Interviewer: The target is a lipocalin-like domain-containing protein from Mesorhizobium: MPPGEDVPAKYVAFSGIWGGQLDGMYDGKLAVLTITRGGNVTATYAWGDVADNKPGVADGEGKIFGNTLKLRRLPNGADVSAVIQADGTLAVTYGLADRTYTGTFTKQ

The starting design is an antibody Fv: VH: QVQLVQSGAEVKKPGASVKVSCKASGYTFERHILHWVRQAPGQGLEWMGYILSLLDVIKYNEKFKGKATMTSDTSASTAYMELSSLRSDDTAVYYCARLHSSRVKEDYWGQGTTVTVSS VL: DIVMTQSPSTLSASVGDRVTITCKASQSINKYLAWYQQKPGKAPKLLISDATKLQSGVPSRFSGSGSGTEFTLTISSLQPDDFATYFCQQYHDDARTFGQGTKLEIK

The two are predicted to dock like this:
């Protein structure tokens, strides 16, 4: 997944396919597909069972602010953000309704 | 130019299986969800499920779990749907489609594969 | 999960008529509704996305309206090419559902 021309190295760190578990039990996958010089992102987020929610997939658009990638609210109402960590992992937060789920995703 | 080209029509007896193929071109196959939709004669459209190869995600409409099996071969840019234990009410046109979403604003449909199940 | 209910099932009309087709969702789908046209032996053709956004190459006599749970497709002045079956489809969920269809027939 090639970043756009002149994309800062700090943004390029987000590119790729990431996987992990929310709250240690709910599978999640994040594909960061494109990143622009301005930090605009296209992505796909896939979730396994999350409490009462069935597995699903949504396309997302988002933006990088500092070390945080925030996706625009997904059609199912979910808010997804990811913070790049010094060890190269993502600290992912998935918010749906009034519930929040967190996990560490690693590059696949 | 995005294209989805499906395998040809099939005539099967009850109890047999059929495998429909859908070859994609003109885009990066694994990065897009590919849906399967059926239409029985004279009936409406019925969503069967999808596959997203990039993330190894497959989702079935519950109605078709156990009947349909979706797979893909990314190196061949081809998706497959196998229908098992065919019955006469499986007679339909089966479409593969890359459907629009909140981000992607265009549809691409295969030409359809007619599967006829008769004794 | 999300049921799409279309009405009417069949609509008879003449060239030049204004027609309206309605689609209701069992829960709010925001703007995430598409309208399709299908002619016999052909795959469905996307006409409108996001409830109101006309697809490229679709004549301006087609329009869509609504949000939430109720949506309409309007053809302001029917042409011979418009006699077909029309479907709504929700894409609020990754699992898609279609309305039952409306067959638009020449009177």
């Amino acid at each position: 997944m090639p970043p756009g021309e002149d994309v800062p190295a700090k943004y390029v760190a987000f590119s790729g396919i990431w996987g992990g578990q929310l709250d240690g039990m709910y599978d999640g996958k994040l594909a960061v597909l494109t990143i622009t010089r301005g930090g605009n992102v296209t992505a796909t987020y896939a979730w396994g069972d999350v409490a009462d929610n069935k597995p699903g997939v949504a396309d997302g658009e988002g933006k990088i602010f500092g070390n945080t990638l925030k996706l625009r609210r997904l059609p199912n109402g979910a808010d997804v953000s990811a913070v790049i960590q010094a060890d190269g992992t993502l600290a992912v937060t998935y918010g749906l309704a009034d519930r929040t789920y967190t996990g560490t995703f690693t590059k696949q | 130019q995005v294209q989805l080209v499906q395998s040809g029509a099939e005539v099967k007896k009850p109890g047999a299986s059929v495998k429909v193929s859908c070859k994609a071109s003109g885009y990066t196959f694994e990065r897009h969800i590919l849906h399967w939709v059926r239409q029985a004669p004279g009936q409406g459209l019925e969503w069967m499920g999808y596959i997203l190869s990039l993330l190894d995600v497959i989702k079935y409409n519950e109605k078709f779990k156990g009947k349909a099996t979706m797979t893909s071969d990314t190196s061949a840019s081809t998706a497959y749907m196998e229908l098992s234990s065919l019955r006469s009410d499986d007679t339909a046109v089966y479409y593969c489609a890359r459907l629009h979403s909140s981000r992607v604003k265009e549809d691409y449909w295969g030409q359809g594969t007619t599967v006829t199940v008769s004794s | 999960d999300i049921v799409m209910t279309q009405s009417p099932s069949t609509l008879s009309a003449s060239v030049g008529d204004r027609v309206t087709i309605t689609c209701k969702a069992s829960q709010s789908i925001n703007k995430y509704l598409a309208w399709y046209q299908q002619k016999p032996g052909k795959a469905p053709k996307l006409l409108i996305s996001d409830a109101t956004k006309l697809q490229s190459g679709v004549p301006s006599r087609f329009s869509g309206s609504g949000s939430g749970t109720e949506f309409t497709l309007t053809i302001s002045s029917l042409q011979p090419d418009d006699f077909a079956t029309y479907f709504c489809q929700q894409y609020h969920d990754d699992a898609r559902t279609f309305g039952q269809g409306t067959k638009l027939e020449i009177k």

How does it sit?

Designer: All structures and outcomes here are computed, not measured, so real binding may differ. With each chain numbered sequentially, heavy-chain Ile33, Tyr50, Leu52 and Val57 gather around the target's Val57. Heavy-chain Leu54 and Leu55 cover target Ile17, Lys29 and Ala31, while CDR-H3 reaches target Asp59. The light chain meets target Gly56, Val57 and Pro75.

Interviewer: What does light-chain H92R do?

Designer: His92, in CDR-L3, hydrogen-bonds to the backbone of target Pro75. The mutant ranks better and becomes the reference, the design that later mutations build on. Arginine bonds to the backbone of target Asn76 instead and rests against that residue, probably helped by its longer reach.

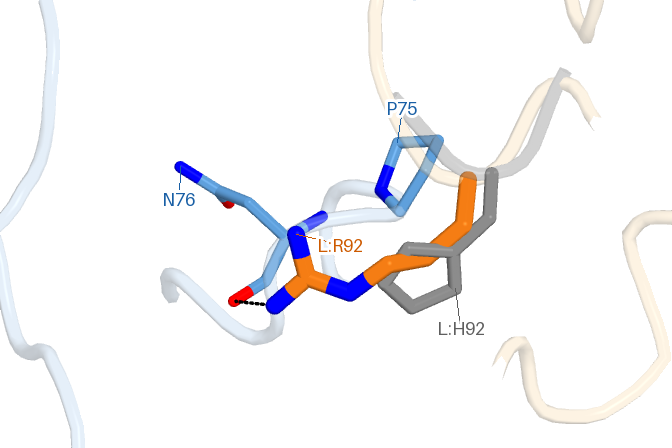
Light-chain H92R beside target Pro75 and Asn76, with the old side chain gray, the new one orange and target residues blue. Dashes in these pictures mark polar contacts in a single prediction; only those that persist from model to model count as bonds in the text.

Interviewer: And heavy-chain V57W?

Designer: In the reference, this CDR-H2 valine only grazes target Ala46. Tryptophan is predicted to impair binding severely. No reliable pose emerges, so crowding by the large ring is only a guess.

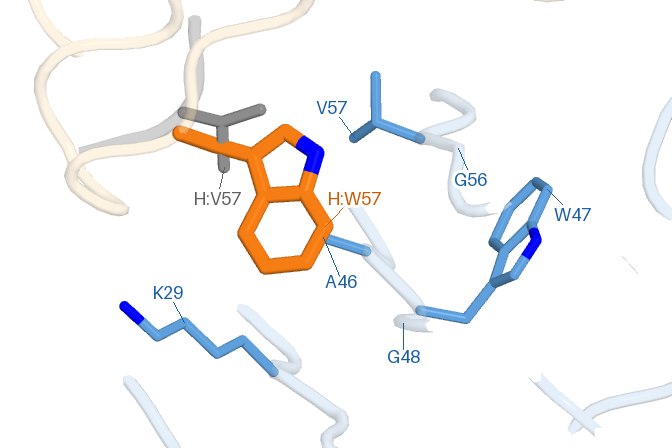
Heavy-chain V57W near target Lys29, Ala46, Trp47 and Val57.

Interviewer: What about heavy-chain R103S?

Designer: Arg103, in CDR-H3, forms a salt bridge with target Asp59 and also lies against Leu33 and Thr42. The mutant ranks about the same, so arginine stays. Serine touches target Gly60, and heavy-chain Leu52 settles against target Val57. Either the salt bridge adds little or these contacts offset its loss.

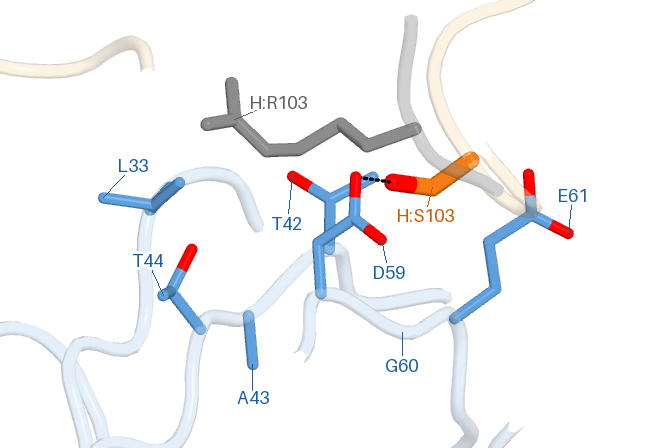
Heavy-chain R103S with target Leu33, Thr42, Asp59 and Gly60.

Interviewer: How does heavy-chain L52Y fare?

Designer: Leu52, in CDR-H2, lightly brushes target Thr44 and Val57. The mutant is expected to be a stronger binder and is the new reference. Tyrosine presses against both residues and hydrogen-bonds to Thr44, while heavy-chain Leu55 gains contact with target Ala46. The flat ring probably suits this strand surface and positions the hydroxyl for its bond.

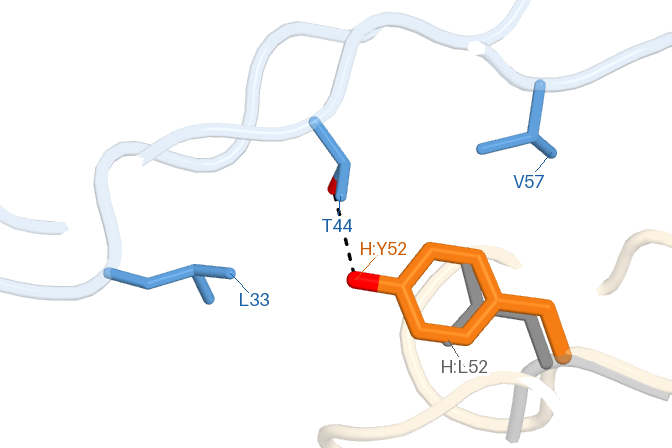
Heavy-chain L52Y with target Leu33, Thr44 and Val57.

Interviewer: And heavy-chain Y52M?

Designer: This replaces the tyrosine on target Thr44 and Val57, and it ranks far worse. Methionine still meets Thr44 but loses the hydrogen bond and the Val57 contact, suggesting that a flexible hydrophobic chain cannot stand in for the ring and hydroxyl.

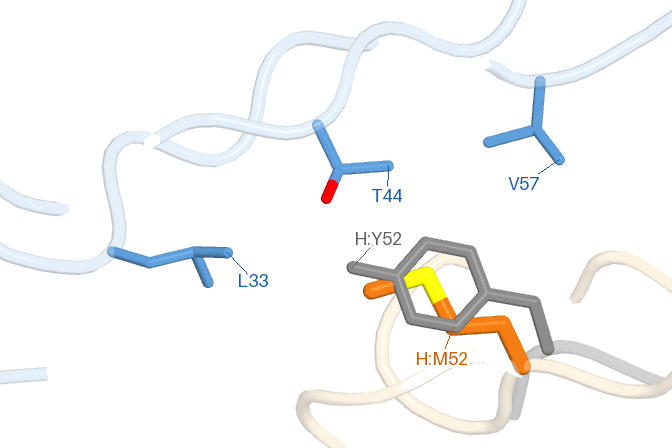
Heavy-chain Y52M with target Leu33, Thr44 and Val57.

Interviewer: What happens with light-chain D94I?

Designer: Asp94, in CDR-L3, hydrogen-bonds to the backbone of target Val57. The mutant is a much poorer predicted binder, with no dependable placement on the target. Isoleucine's side chain cannot hydrogen-bond, which may be the cause.

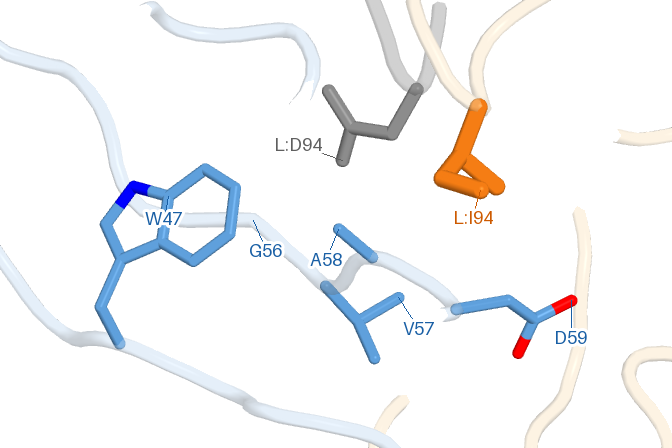
Light-chain D94I near target Trp47 and Gly56 through Asp59.

Interviewer: And light-chain R92Y?

Designer: Arg92 lies against target Asn76 and bonds to its backbone. The mutant is expected to be a weaker binder. Tyrosine leans on target Pro75 instead. Histidine also engages Pro75 and ranks below arginine, so reaching Asn76 seems to matter.

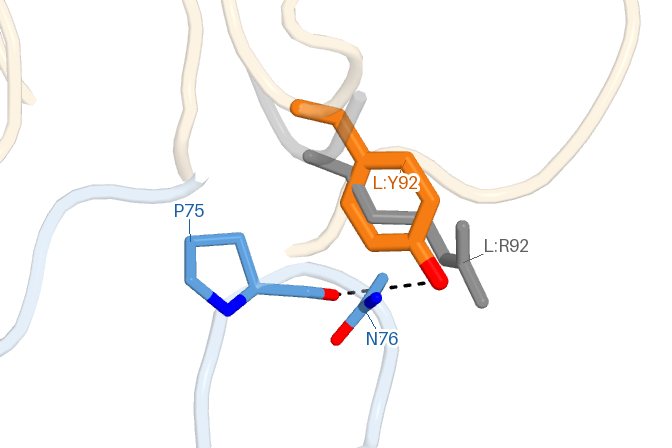
Light-chain R92Y with target Pro75 and Asn76.

Interviewer: What about light-chain D94V?

Designer: This swaps out the aspartate bonded to the backbone of target Val57. It ranks far worse, and its pose is uncertain. Valine is close to aspartate in size, so lost polarity or its branched shape is a likelier cause than bulk.

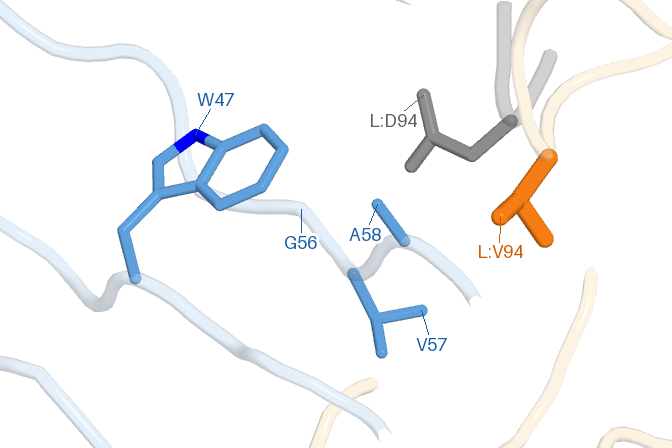
Light-chain D94V near target Trp47, Gly56, Val57 and Ala58.

Interviewer: How does light-chain N30G do?

Designer: Asn30, in CDR-L1, has no consistent contact with the target. Predicted binding is essentially unchanged, and asparagine stays. Glycine makes no lasting contact either, which probably explains the indifference.

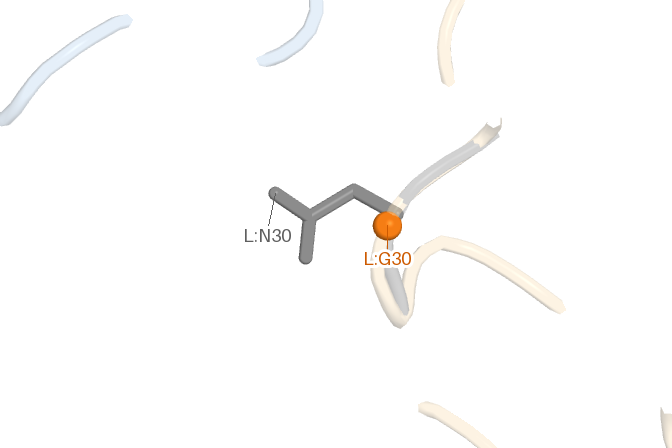
Light-chain N30G, with no target residue near enough to draw.

Interviewer: And heavy-chain Y52W?

Designer: Tyr52 bonds to target Thr44 and covers it and Val57. Tryptophan is predicted to impair binding greatly, and gives no trustworthy pose. Being aromatic is apparently not enough: the double ring may fit badly, and it lacks the hydroxyl.

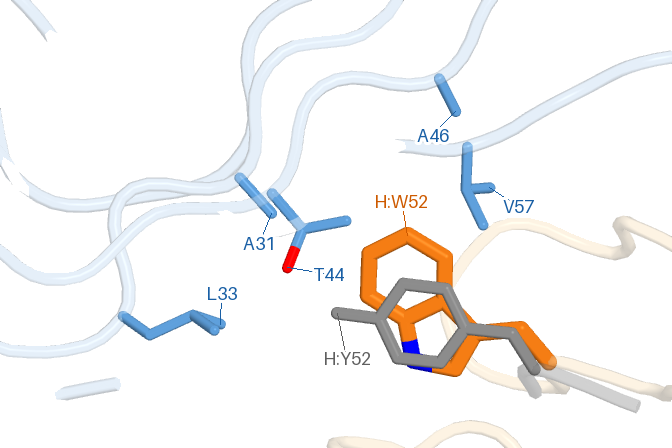
Heavy-chain Y52W near target Ala31, Leu33, Thr44, Ala46 and Val57.

Interviewer: What does heavy-chain Y50T do?

Designer: Tyr50, in CDR-H2, sits against target Val57 and hydrogen-bonds to its backbone. The mutant is expected to be a far weaker binder. Threonine keeps no stable contact with the target, probably because its hydroxyl is on too short a side chain to span the gap.

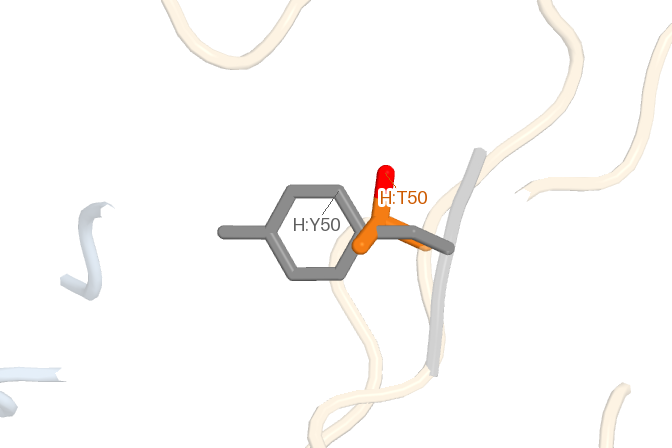
Heavy-chain Y50T, with the old binder laid onto the new pose and no target residue near enough to draw.

Interviewer: And light-chain Y91R?

Designer: Tyr91, in CDR-L3, just brushes target Pro75. The mutant is a better predicted binder and becomes the reference. Arginine itself hardly touches Pro75 either, but light-chain Arg92 adds a backbone-to-backbone hydrogen bond with target Asn76, and light-chain Asp94 meets target Trp47. Heavy-chain Lys65 also no longer sits close to the like-charged target Lys54. The benefit may be indirect, through how the loop and the Fv settle.

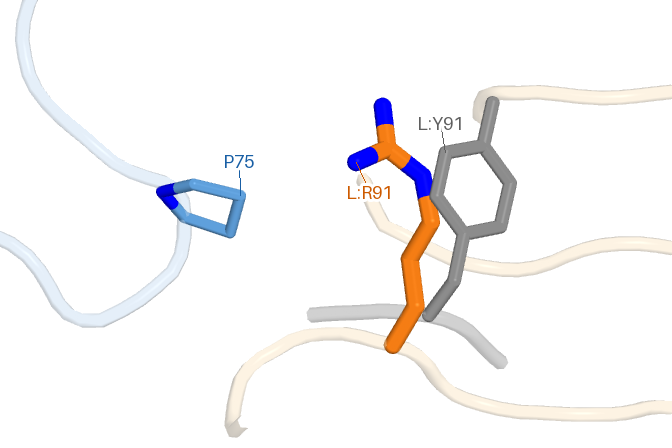
Light-chain Y91R beside target Pro75.

Interviewer: What about light-chain R91W?

Designer: Arg91 makes only glancing contact with target Pro75. The mutant ranks about level, so arginine is kept. Tryptophan rests more fully on Pro75, and heavy-chain Arg31 lies against target Leu33. Positive charge therefore seems unnecessary at 91, and the contacts don't fully explain why tyrosine trails.

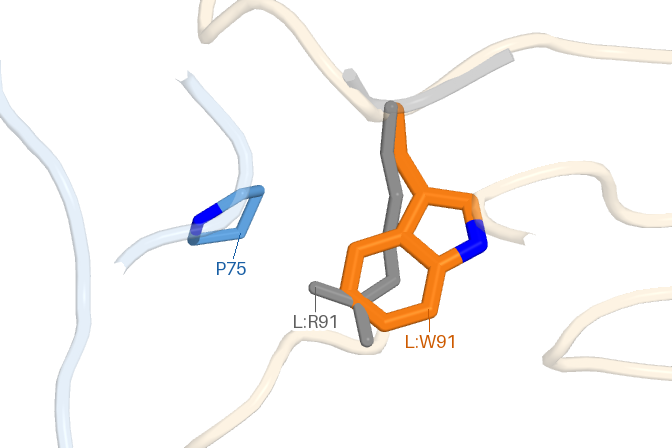
Light-chain R91W beside target Pro75.

Interviewer: How does light-chain D94M fare?

Designer: Asp94 now touches target Trp47 as well as bonding to the Val57 backbone. Methionine is predicted to impair binding. It lies along target Val57, Ala58 and Asp59, but that contact apparently does not repay the lost hydrogen bond. Its flexibility may explain why it costs less than isoleucine or valine.

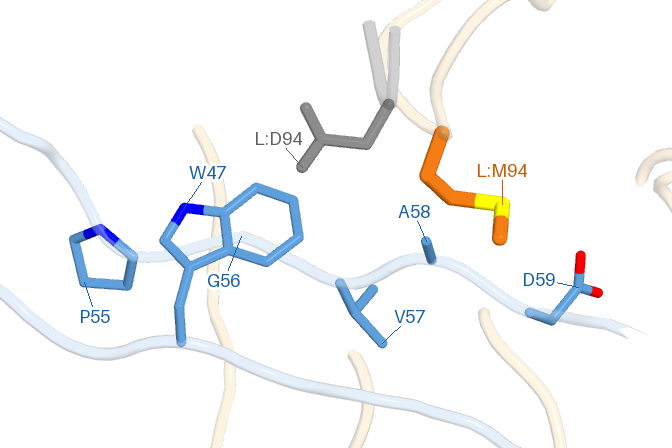
Light-chain D94M with target Trp47 and Pro55 through Asp59.

Interviewer: And light-chain D94F?

Designer: The same aspartate contacts with target Trp47 and Val57 are in play. The mutant ranks far worse. Phenylalanine meets target Lys54 instead, while heavy-chain Leu55 loses target Ile17 and Ala46, and heavy-chain Val57 loses target Gly56. Besides removing the hydrogen bond, the rigid ring may shift CDR-H2 on the target.

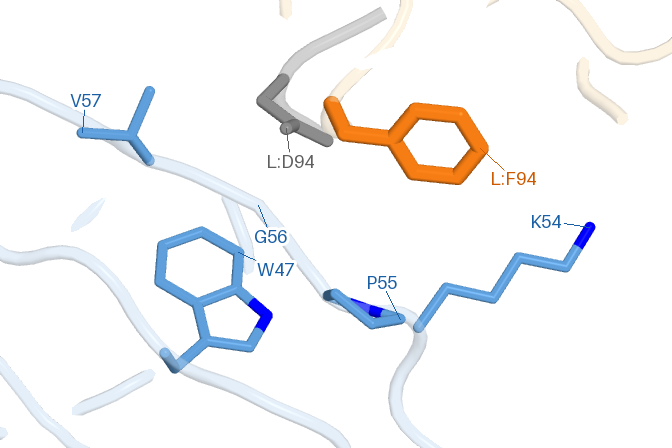
Light-chain D94F with target Trp47 and Lys54 through Val57.

Interviewer: What happens with heavy-chain H100V?

Designer: His100, in CDR-H3, makes no persistent contact with the target. The ranking hardly moves, and histidine stays. Valine does not engage the target either, so this side chain probably contributes little directly.

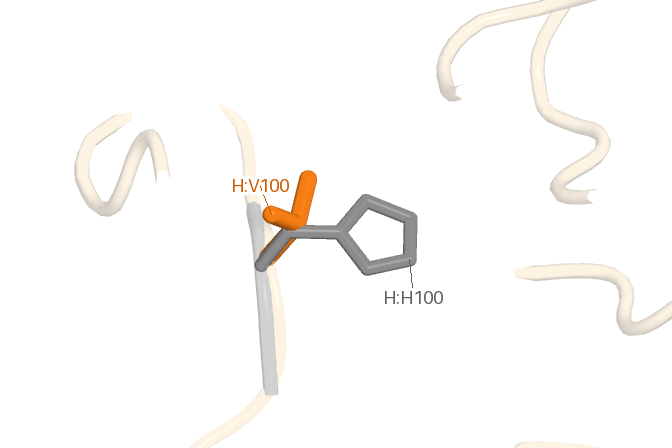
Heavy-chain H100V, with no target residue near enough to draw.

Interviewer: And heavy-chain R31E?

Designer: Arg31, in CDR-H1, hydrogen-bonds to the backbone of target Leu33. The mutant is a comparable predicted binder and is not carried forward. Glutamate rests against Leu33 without that bond. Tolerance of a charge reversal suggests that charge matters little here.

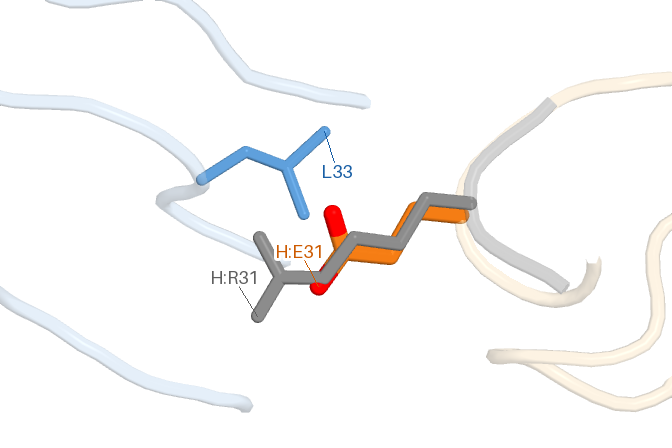
Heavy-chain R31E beside target Leu33.

Interviewer: What about heavy-chain Y52I?

Designer: Tyr52 lies over target Thr44 and Val57 and bonds to Thr44. The mutant is a much poorer predicted binder. Isoleucine only skims Thr44, and heavy-chain Leu55 loses target Ile17, Ala31 and Ala46 while gaining Thr44. Tyrosine may thus help seat the loop as well as making its own contacts.

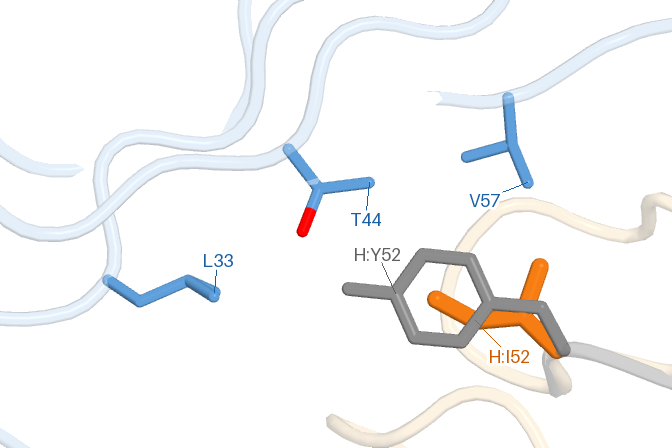
Heavy-chain Y52I with target Leu33, Thr44 and Val57.

Interviewer: Which design ranks best overall?

Designer: The one carrying heavy-chain L52Y with light-chain Y91R and H92R. It ranks far better than the start, and its interface is predicted with confidence. Its sequence is: VH: QVQLVQSGAEVKKPGASVKVSCKASGYTFERHILHWVRQAPGQGLEWMGYIYSLLDVIKYNEKFKGKATMTSDTSASTAYMELSSLRSDDTAVYYCARLHSSRVKEDYWGQGTTVTVSS VL: DIVMTQSPSTLSASVGDRVTITCKASQSINKYLAWYQQKPGKAPKLLISDATKLQSGVPSRFSGSGSGTEFTLTISSLQPDDFATYFCQQRRDDARTFGQGTKLEIK

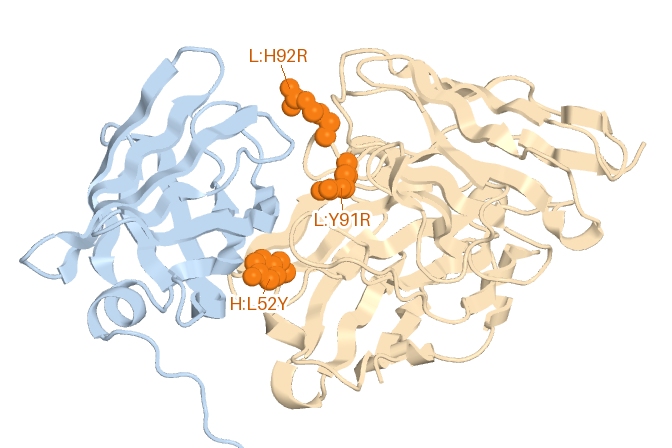
The whole final complex, with the target pale blue, the binder pale orange and side chains that differ from the start as orange spheres.

Interviewer: What does this target want from a binder?

Designer: The predictions favor side chains that combine close packing with a hydrogen bond, often to the target's backbone. Three center on target Val57: heavy-chain Tyr50 and light-chain Asp94 bond to its backbone, while heavy-chain Tyr52 covers it and bonds to target Thr44. At the target loop holding Pro75 and Asn76, they favor arginine at light-chain 92, with arginine or tryptophan at 91. Heavy-chain 31, 100 and 103 and light-chain 30 each tolerate the one substitution tried.

They disfavor hydrophobic replacements for light-chain Asp94, histidine or tyrosine at light-chain 92, a short threonine at heavy-chain 50 and a bulky tryptophan at heavy-chain 57. At heavy-chain 52, leucine, isoleucine, methionine and tryptophan all rank below tyrosine, suggesting that this surface rewards a well-placed ring and hydroxyl over hydrophobic bulk alone.